The target is a bacterial DUF6036 domain-containing protein.

Target sequence: MLSRDFVEFIELLNSNSVRYLVVGGYAVAFHGHPRYTKDLDVWVQRSPDNAQNLLKALETFGFGSVDITEEDFLKENYVIQLGYPPNRIDLLTSIKGVDFDTCYASKIQADVSGIPIDFIDIDSLKKNKLASGRPQDIADVENLE

Starting minibinder: RRSRMANPPPGWALQVRINRVDDDGRQSVIRAALVPPPDYDGDPALRRRAERALDARAREIAARPR

Modelled complex:
Amino acid sequence: MLSRDFVEFIELLNSNSVRYLVVGGYAVAFHGHPRYTKDLDVWVQRSPDNAQNLLKALETFGFGSVDITEEDFLKENYVIQLGYPPNRIDLLTSIKGVDFDTCYASKIQADVSGIPIDFIDIDSLKKNKLASGRPQDIADVENLE
Amino acid sequence: RRSRMANPPPGWALQVRINRVDDDGRQSVIRAALVPPPDYDGDPALRRRAERALDARAREIAARPR
């Protein structure tokens, strides 16, 4: 179950036609291995139209007065961190081991907490976790089967 | 006004951090922003205190595992 702030953020991504995939701990939980996770991890497509749509969503969410630019969403290997734990949202411009457009074509859309959410598919999630290689990532791969 | 996730209750300041991830997966802070709460009255001492906390906190958060 996602927090109210996370649901509102995803609704804004959807209503602004942002191309994204939920990854990380919430994706692990969605694919059948629930574990406590605090941060929402959202992988976003690096393209000019997606960056513009994302900035509109961020403005409506309350980040209109902060120094975030279109260029920040066009650069590889950026993480834009919104807020603090336990309600932190991380916007990722790339993740290890997988390509966004390939994973987006294979996305799993599911209704969670009353809204449609686009998730990374389980095979792409495993590839990403194996490429990352941290102890929690390896544990997540083992628990997904 | 009641704060969303991005506007910290009580009172201080939405913080945004933009980090670069290197080949080893380490993050370094490129920029951080402090946004005052809607009812902030402009007291510069409160802003300076928040800015000092932001600088320290941004470094801590960037070093944290996920």

Every structure and binding outcome here comes from computation, with nothing measured in an experiment.

What does I18Y + N19V + V21H do in the binder's first strand? Predicted binding is weaker. Neither the start nor this variant can be placed reliably on the target, so there are no contacts to explain it. The start remains the incumbent, the best design so far.

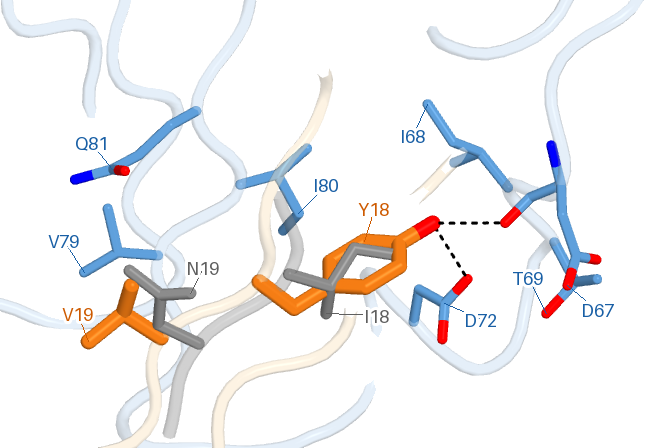
I18Y + N19V near target D72, V79 and I80, with old side chains gray, new ones orange and target residues blue. In every panel, a dashed line is a polar contact in that particular model; the text follows the consensus of the predictions, so the two can differ.

How does G25Q + R31H + R64W fare, altering the second strand and the tail? It is predicted to bind worse. Its position on the target is also uncertain, and no single change can be blamed.

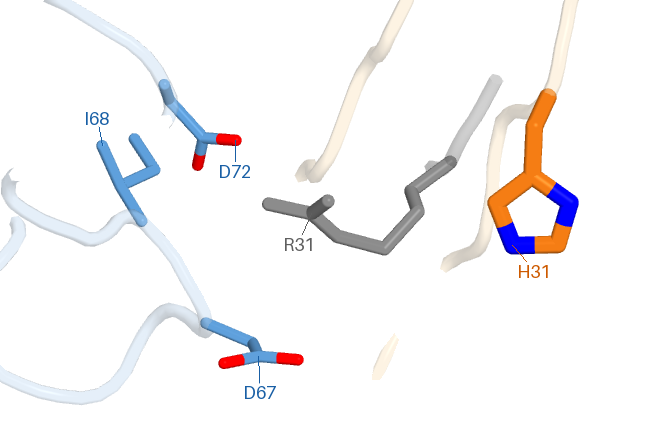
R31H beside target D67, I68 and D72.

Does it matter if D24N removes a negative charge from a binder loop? Predicted affinity is about the same. The binder still lacks a dependable placement, and the start is kept.

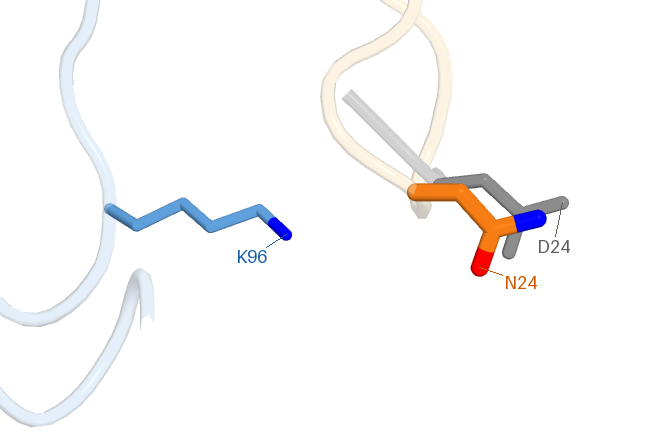
D24N near target K96.

What follows from R1Q + N19I + R66M, at both ends and in the first strand? Predicted binding is stronger, and this becomes the incumbent. The binder now has a defined position, with I19 hydrogen-bonding backbone to backbone with target V79 and resting against target Q81. Binder Q1 and M66 make no lasting contact. Isoleucine favors strands and may help this one pair with the target, though the change is not tested alone.

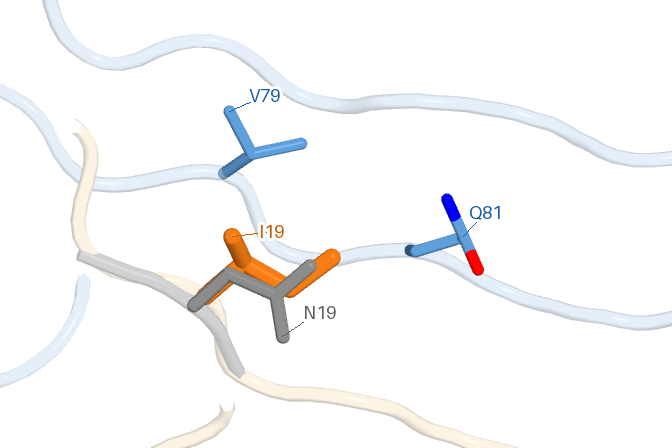
N19I with target V79 and Q81.

How does the new incumbent respond to L14F + I30E + R31L, across both strands? Predicted affinity decreases sharply, and the placement becomes unreliable again. Beforehand, binder L14 lies against target G62 and F63, I30 grazes target Y78, and R31 forms salt bridges with target D67 and D72. Removing that positive charge while adding a negative one nearby probably suits this acidic patch poorly, but any of the changes could contribute.

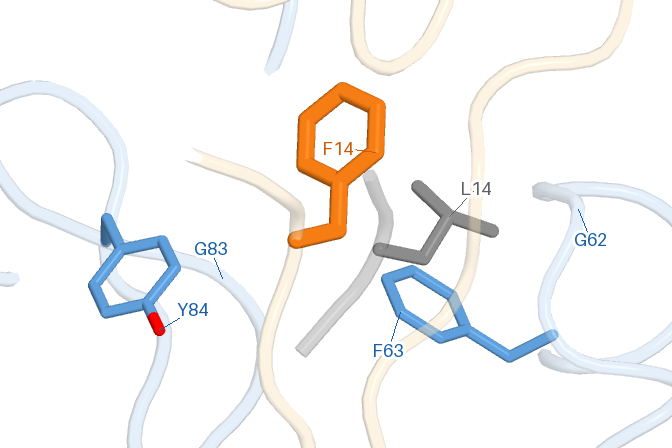
L14F among target G62, F63, G83 and Y84.

What about L14P in the first strand? It is expected to reduce affinity. The leucine touches target G62 and F63, whereas the proline variant has no trustworthy placement. Proline restricts the backbone and lacks an amide hydrogen, so it may distort the strand.

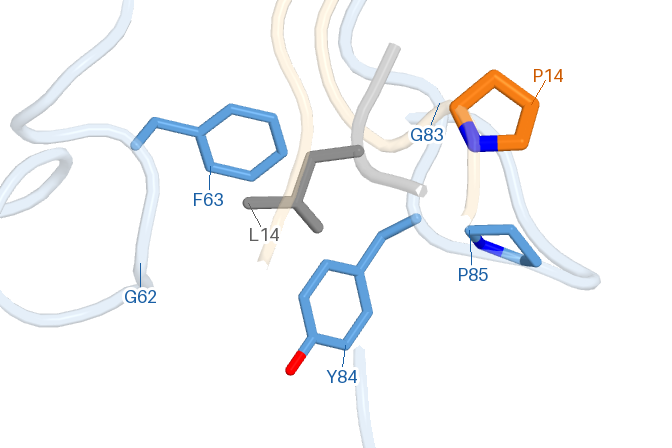
L14P laid onto the earlier design's pose, near target G62, F63 and Y84.

What happens when V16L lengthens a side chain in the same strand? Predicted binding is essentially unchanged, so valine stays. Valine contacts target F63, V66 and I68; with leucine, the binder shifts and the side chain meets F63, I80 and L82. One set of hydrophobic contacts seems to substitute for another.

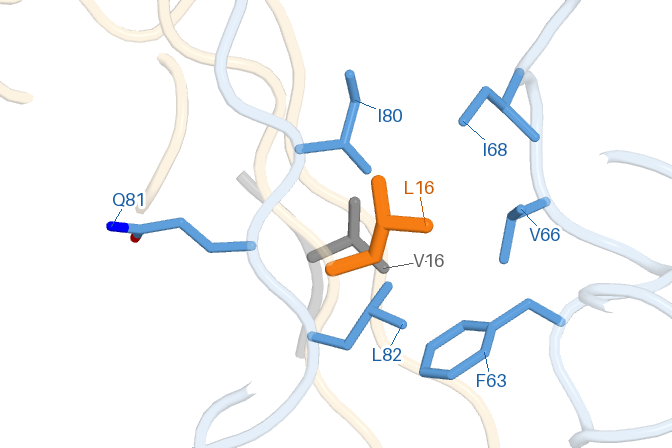
V16L amid target F63, V66, I68, I80 and L82.

And R17F, one position along? It is predicted to bind far better and becomes the incumbent. Both residues pair with the backbone of target Q81, although phenylalanine gives up arginine's side-chain hydrogen bond to it. Elsewhere, binder S3 and R4 gain hydrogen bonds to target E8 and D5, respectively. The benefit may come from those loop contacts or from removing a positive charge near target R88, since the ring itself gains no contact.

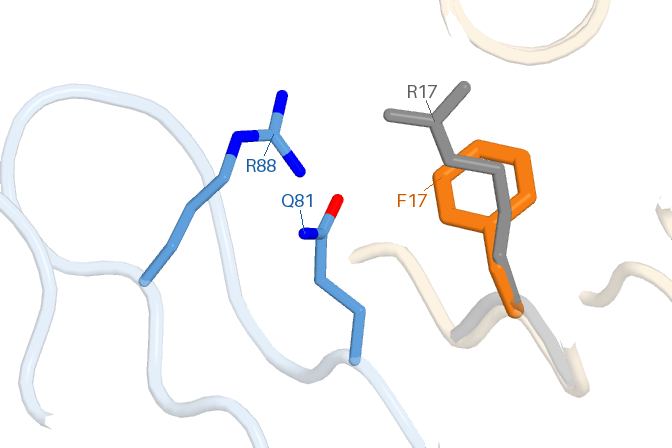
R17F beside target Q81 and R88.

What is the effect of an aromatic ring in the first strand, through V16Y? Predicted binding is much weaker. Tyrosine keeps valine's contacts with target F63, V66 and I68 and hydrogen-bonds to D67, but loses L82. The new bonds from binder S3 and R4 also disappear. A bulky, polar-tipped side chain seems a poor match for this hydrophobic patch.

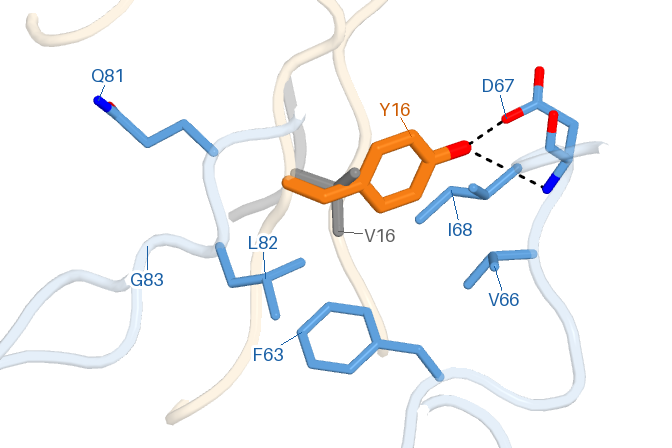
V16Y with target F63, V66, D67, I68 and L82.

How does Q1H + Q15R + L34Q compare, spanning the N-terminus and both strands? It is far inferior by the score. Binder R15 keeps the backbone pairing with target G83 but loses glutamine's hydrogen bond to target R88, whose charge may repel it. The faint contacts of binder positions 1 and 34 vanish too, so the blame cannot be assigned to one change.

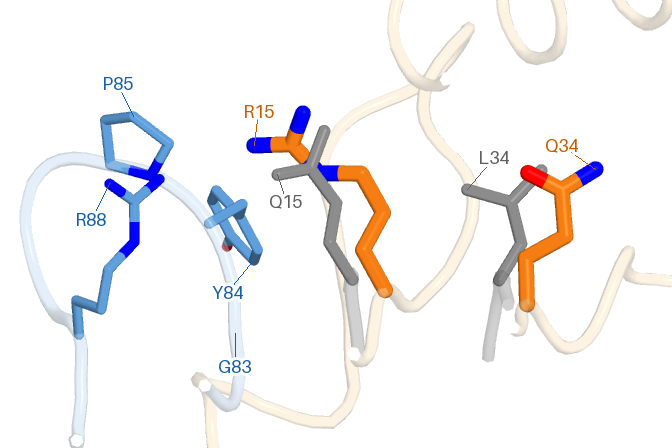
Q15R + L34Q, with target G83, Y84, P85 and R88.

What comes of L14Y + Q15R + R57G, in the first strand and the helix? Predicted affinity decreases. Binder position 14 keeps target F63 but loses Y84, which binder R15 now touches while giving up the bond to target R88. Glycine removes binder R57's hydrogen bond to target Q81 and may loosen the helix. Any of these could matter.

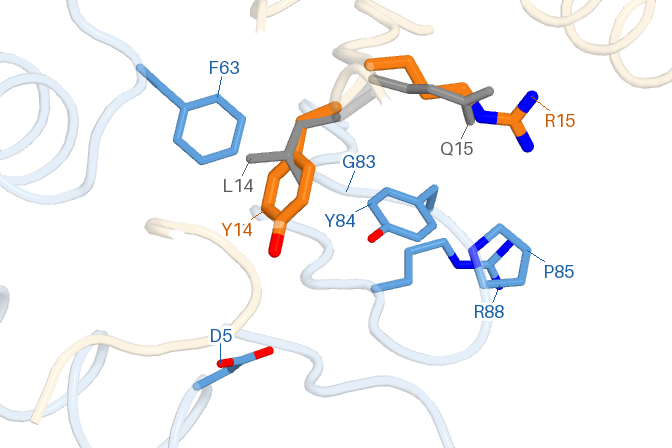
L14Y + Q15R near target F63, G83, Y84 and R88.

Where does I18H + I30V + A53L stand, with a change in each strand and the helix? It is roughly level by the score and is not carried forward. Binder H18 keeps contact with target Y78 and I80, trading contact with D72 for hydrogen bonds to Y78 and the D67 backbone. Binder V30 settles against target Y78, while position 53 stays out of the interface. Gains and losses may cancel.

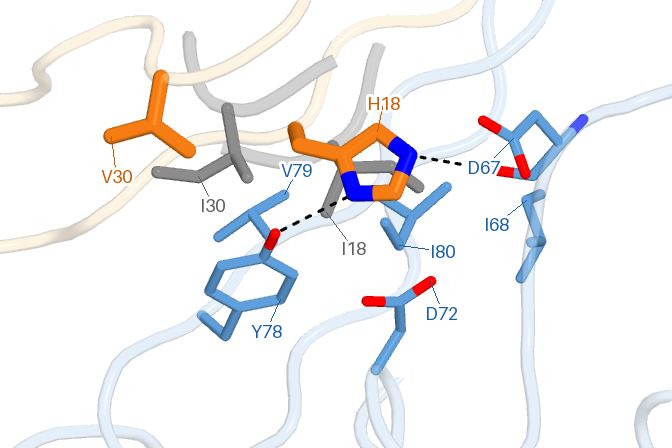
I18H + I30V beside target D67, D72, Y78 and I80.

What if W12T shrinks a side chain in the loop before the first strand? The change is expected to enhance affinity, and the variant becomes the incumbent. Threonine touches target Y84, as tryptophan does. Binder Q1 gains a backbone hydrogen bond to target R4, while binder M5 loses contact with target R88. The smaller residue may let the loop sit more comfortably, but the contacts offer no clear explanation.

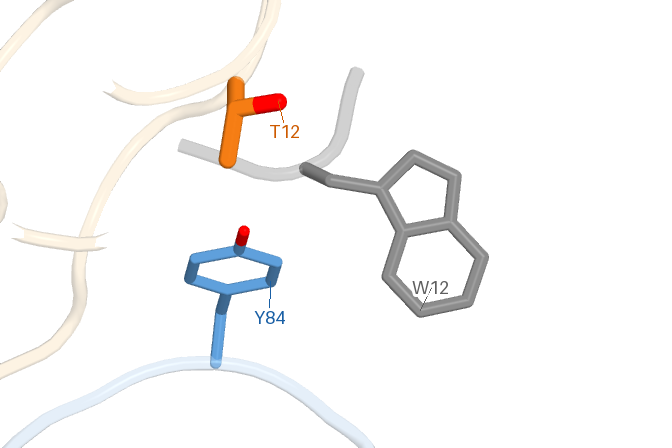
W12T next to target Y84, with the earlier binder laid onto the variant's pose.

How does Q15D fare, placing a negative charge opposite target R88? It is predicted to bind worse. The pairing with target G83 persists, and glutamine's hydrogen bond to R88 becomes a salt bridge. That looks attractive, but aspartate is a poor strand former and costly to strip of water, which may outweigh the charge pairing.

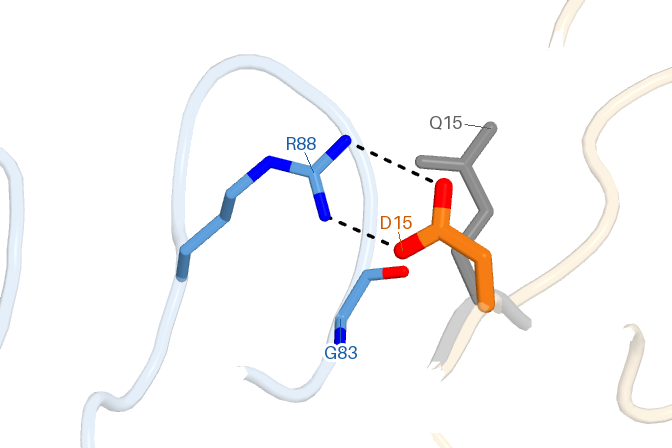
Q15D with target G83 and R88.

What does P9K do in the N-terminal loop? Predicted affinity hardly moves, and proline stays. Proline only brushes target Y84 and lysine finds no steady partner, suggesting a peripheral position.

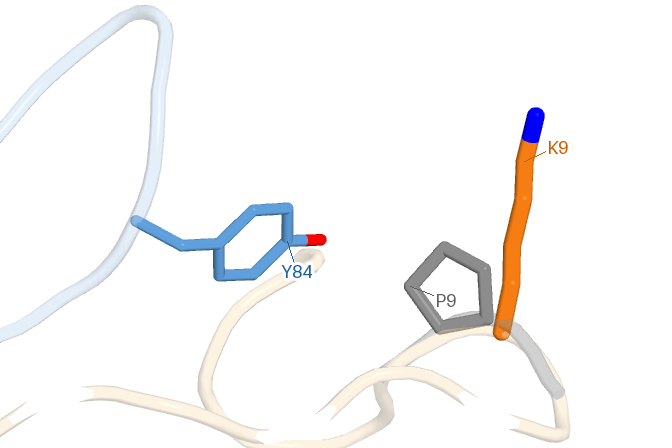
P9K near target Y84.

What results from R4W + L14F + I61R, in the binder's loop, first strand and helix? Predicted binding is far weaker. Binder W4 contacts target Y84 and N87 but loses arginine's backbone bond to target D5, and binder Q1 and S3 lose contacts as well. Binder F14 adds contacts with target L82 and G83, while binder R61 brings a like charge close to target R88. A disturbed loop and repulsion are both plausible causes, though neither is isolated.

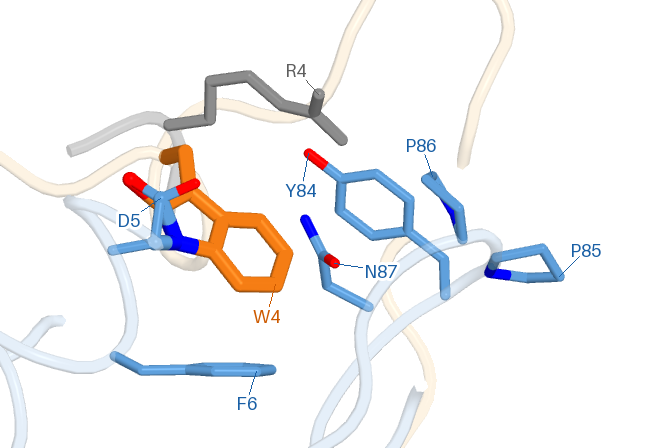
Binder R4W among target D5, Y84, P85 and N87.

What about a nonpolar side chain of similar length in the first strand, with Q15M? Predicted affinity decreases. Methionine retains the pairing with target G83 but cannot reproduce the hydrogen bond to R88, and binder R4 loses its bond to target Y84. Together with the aspartate and arginine trials, this suggests that position 15 prefers a neutral, polar side chain.

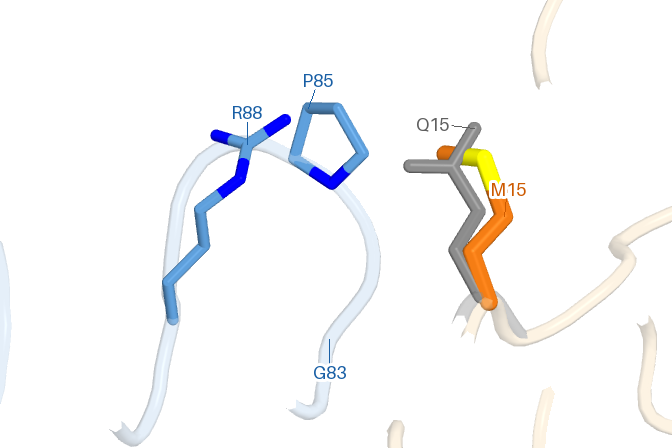
Q15M beside target G83, P85 and R88.

How does L14F behave on its own? It is inferior by the score. Leucine touches target F63 and Y84, whereas phenylalanine touches G83 and Y84, and binder Q1 and S3 again lose contacts. The ring may crowd the N-terminal loop. It could thus account for part of the larger losses in the combinations that contain it.

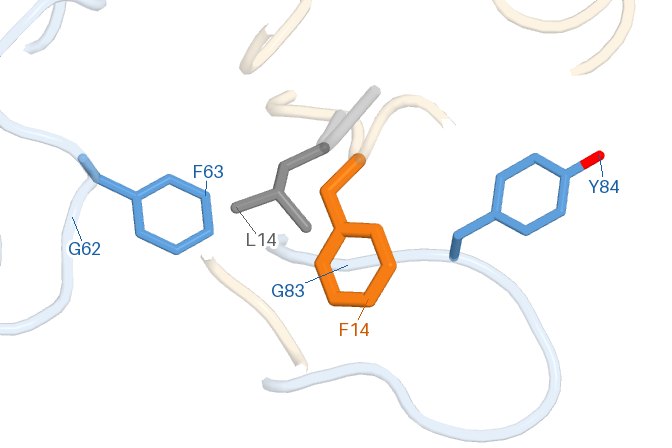
L14F with target G62, F63, G83 and Y84.

What happens with V16H in the first strand? It is expected to reduce affinity. Like tyrosine, histidine keeps target F63, V66 and I68, gains a hydrogen bond to D67 and loses L82. Valine and leucine both reach L82, so an aliphatic fit appears to be worth more here than an added hydrogen bond.

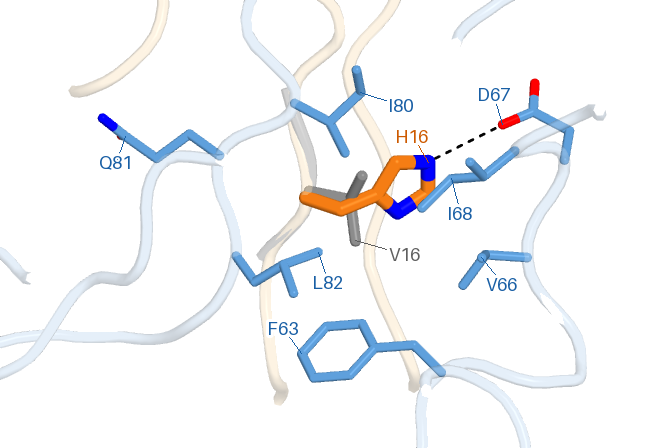
V16H amid target F63, V66, D67, I68 and L82.

The best design overall carries R1Q + W12T + R17F + N19I + R66M. It is predicted to bind far better than the start, with a confidently modelled interface.

Final sequence: QRSRMANPPPGTALQVFIIRVDDDGRQSVIRAALVPPPDYDGDPALRRRAERALDARAREIAARPM

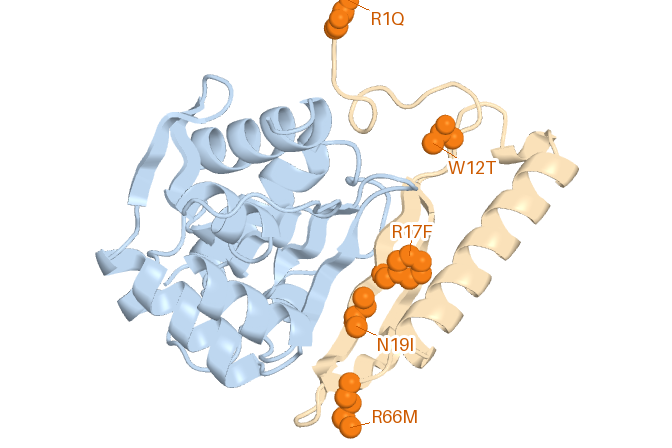
The final complex, with the target pale blue, the binder pale orange and side chains that differ from the start as orange spheres.

Against this target, the predictions favor a binder strand whose positions 15, 17, 19 and 21 pair with the backbone of target G83, Q81, V79 and N77. Along it, they favor glutamine at 15 to hydrogen-bond with target R88, phenylalanine over arginine at 17, and probably isoleucine at 19. Between these, aliphatic side chains cover hydrophobic surface: leucine at 14 against target F63 and Y84, valine or leucine at 16 against target F63 and L82, and isoleucine at 18 against target Y78 and I80, where histidine also appears tolerable.

Around that strand, the favored design keeps binder R31 opposite target D67 and D72, binder R57 bonded to target Q81, a small threonine at 12, and an N-terminal loop lying against target R4, D5 and E8. The predictions argue against proline or aromatic rings at binder position 14, charged or nonpolar replacements at 15, polar rings at 16 and, more tentatively, extra positive charge near target R88.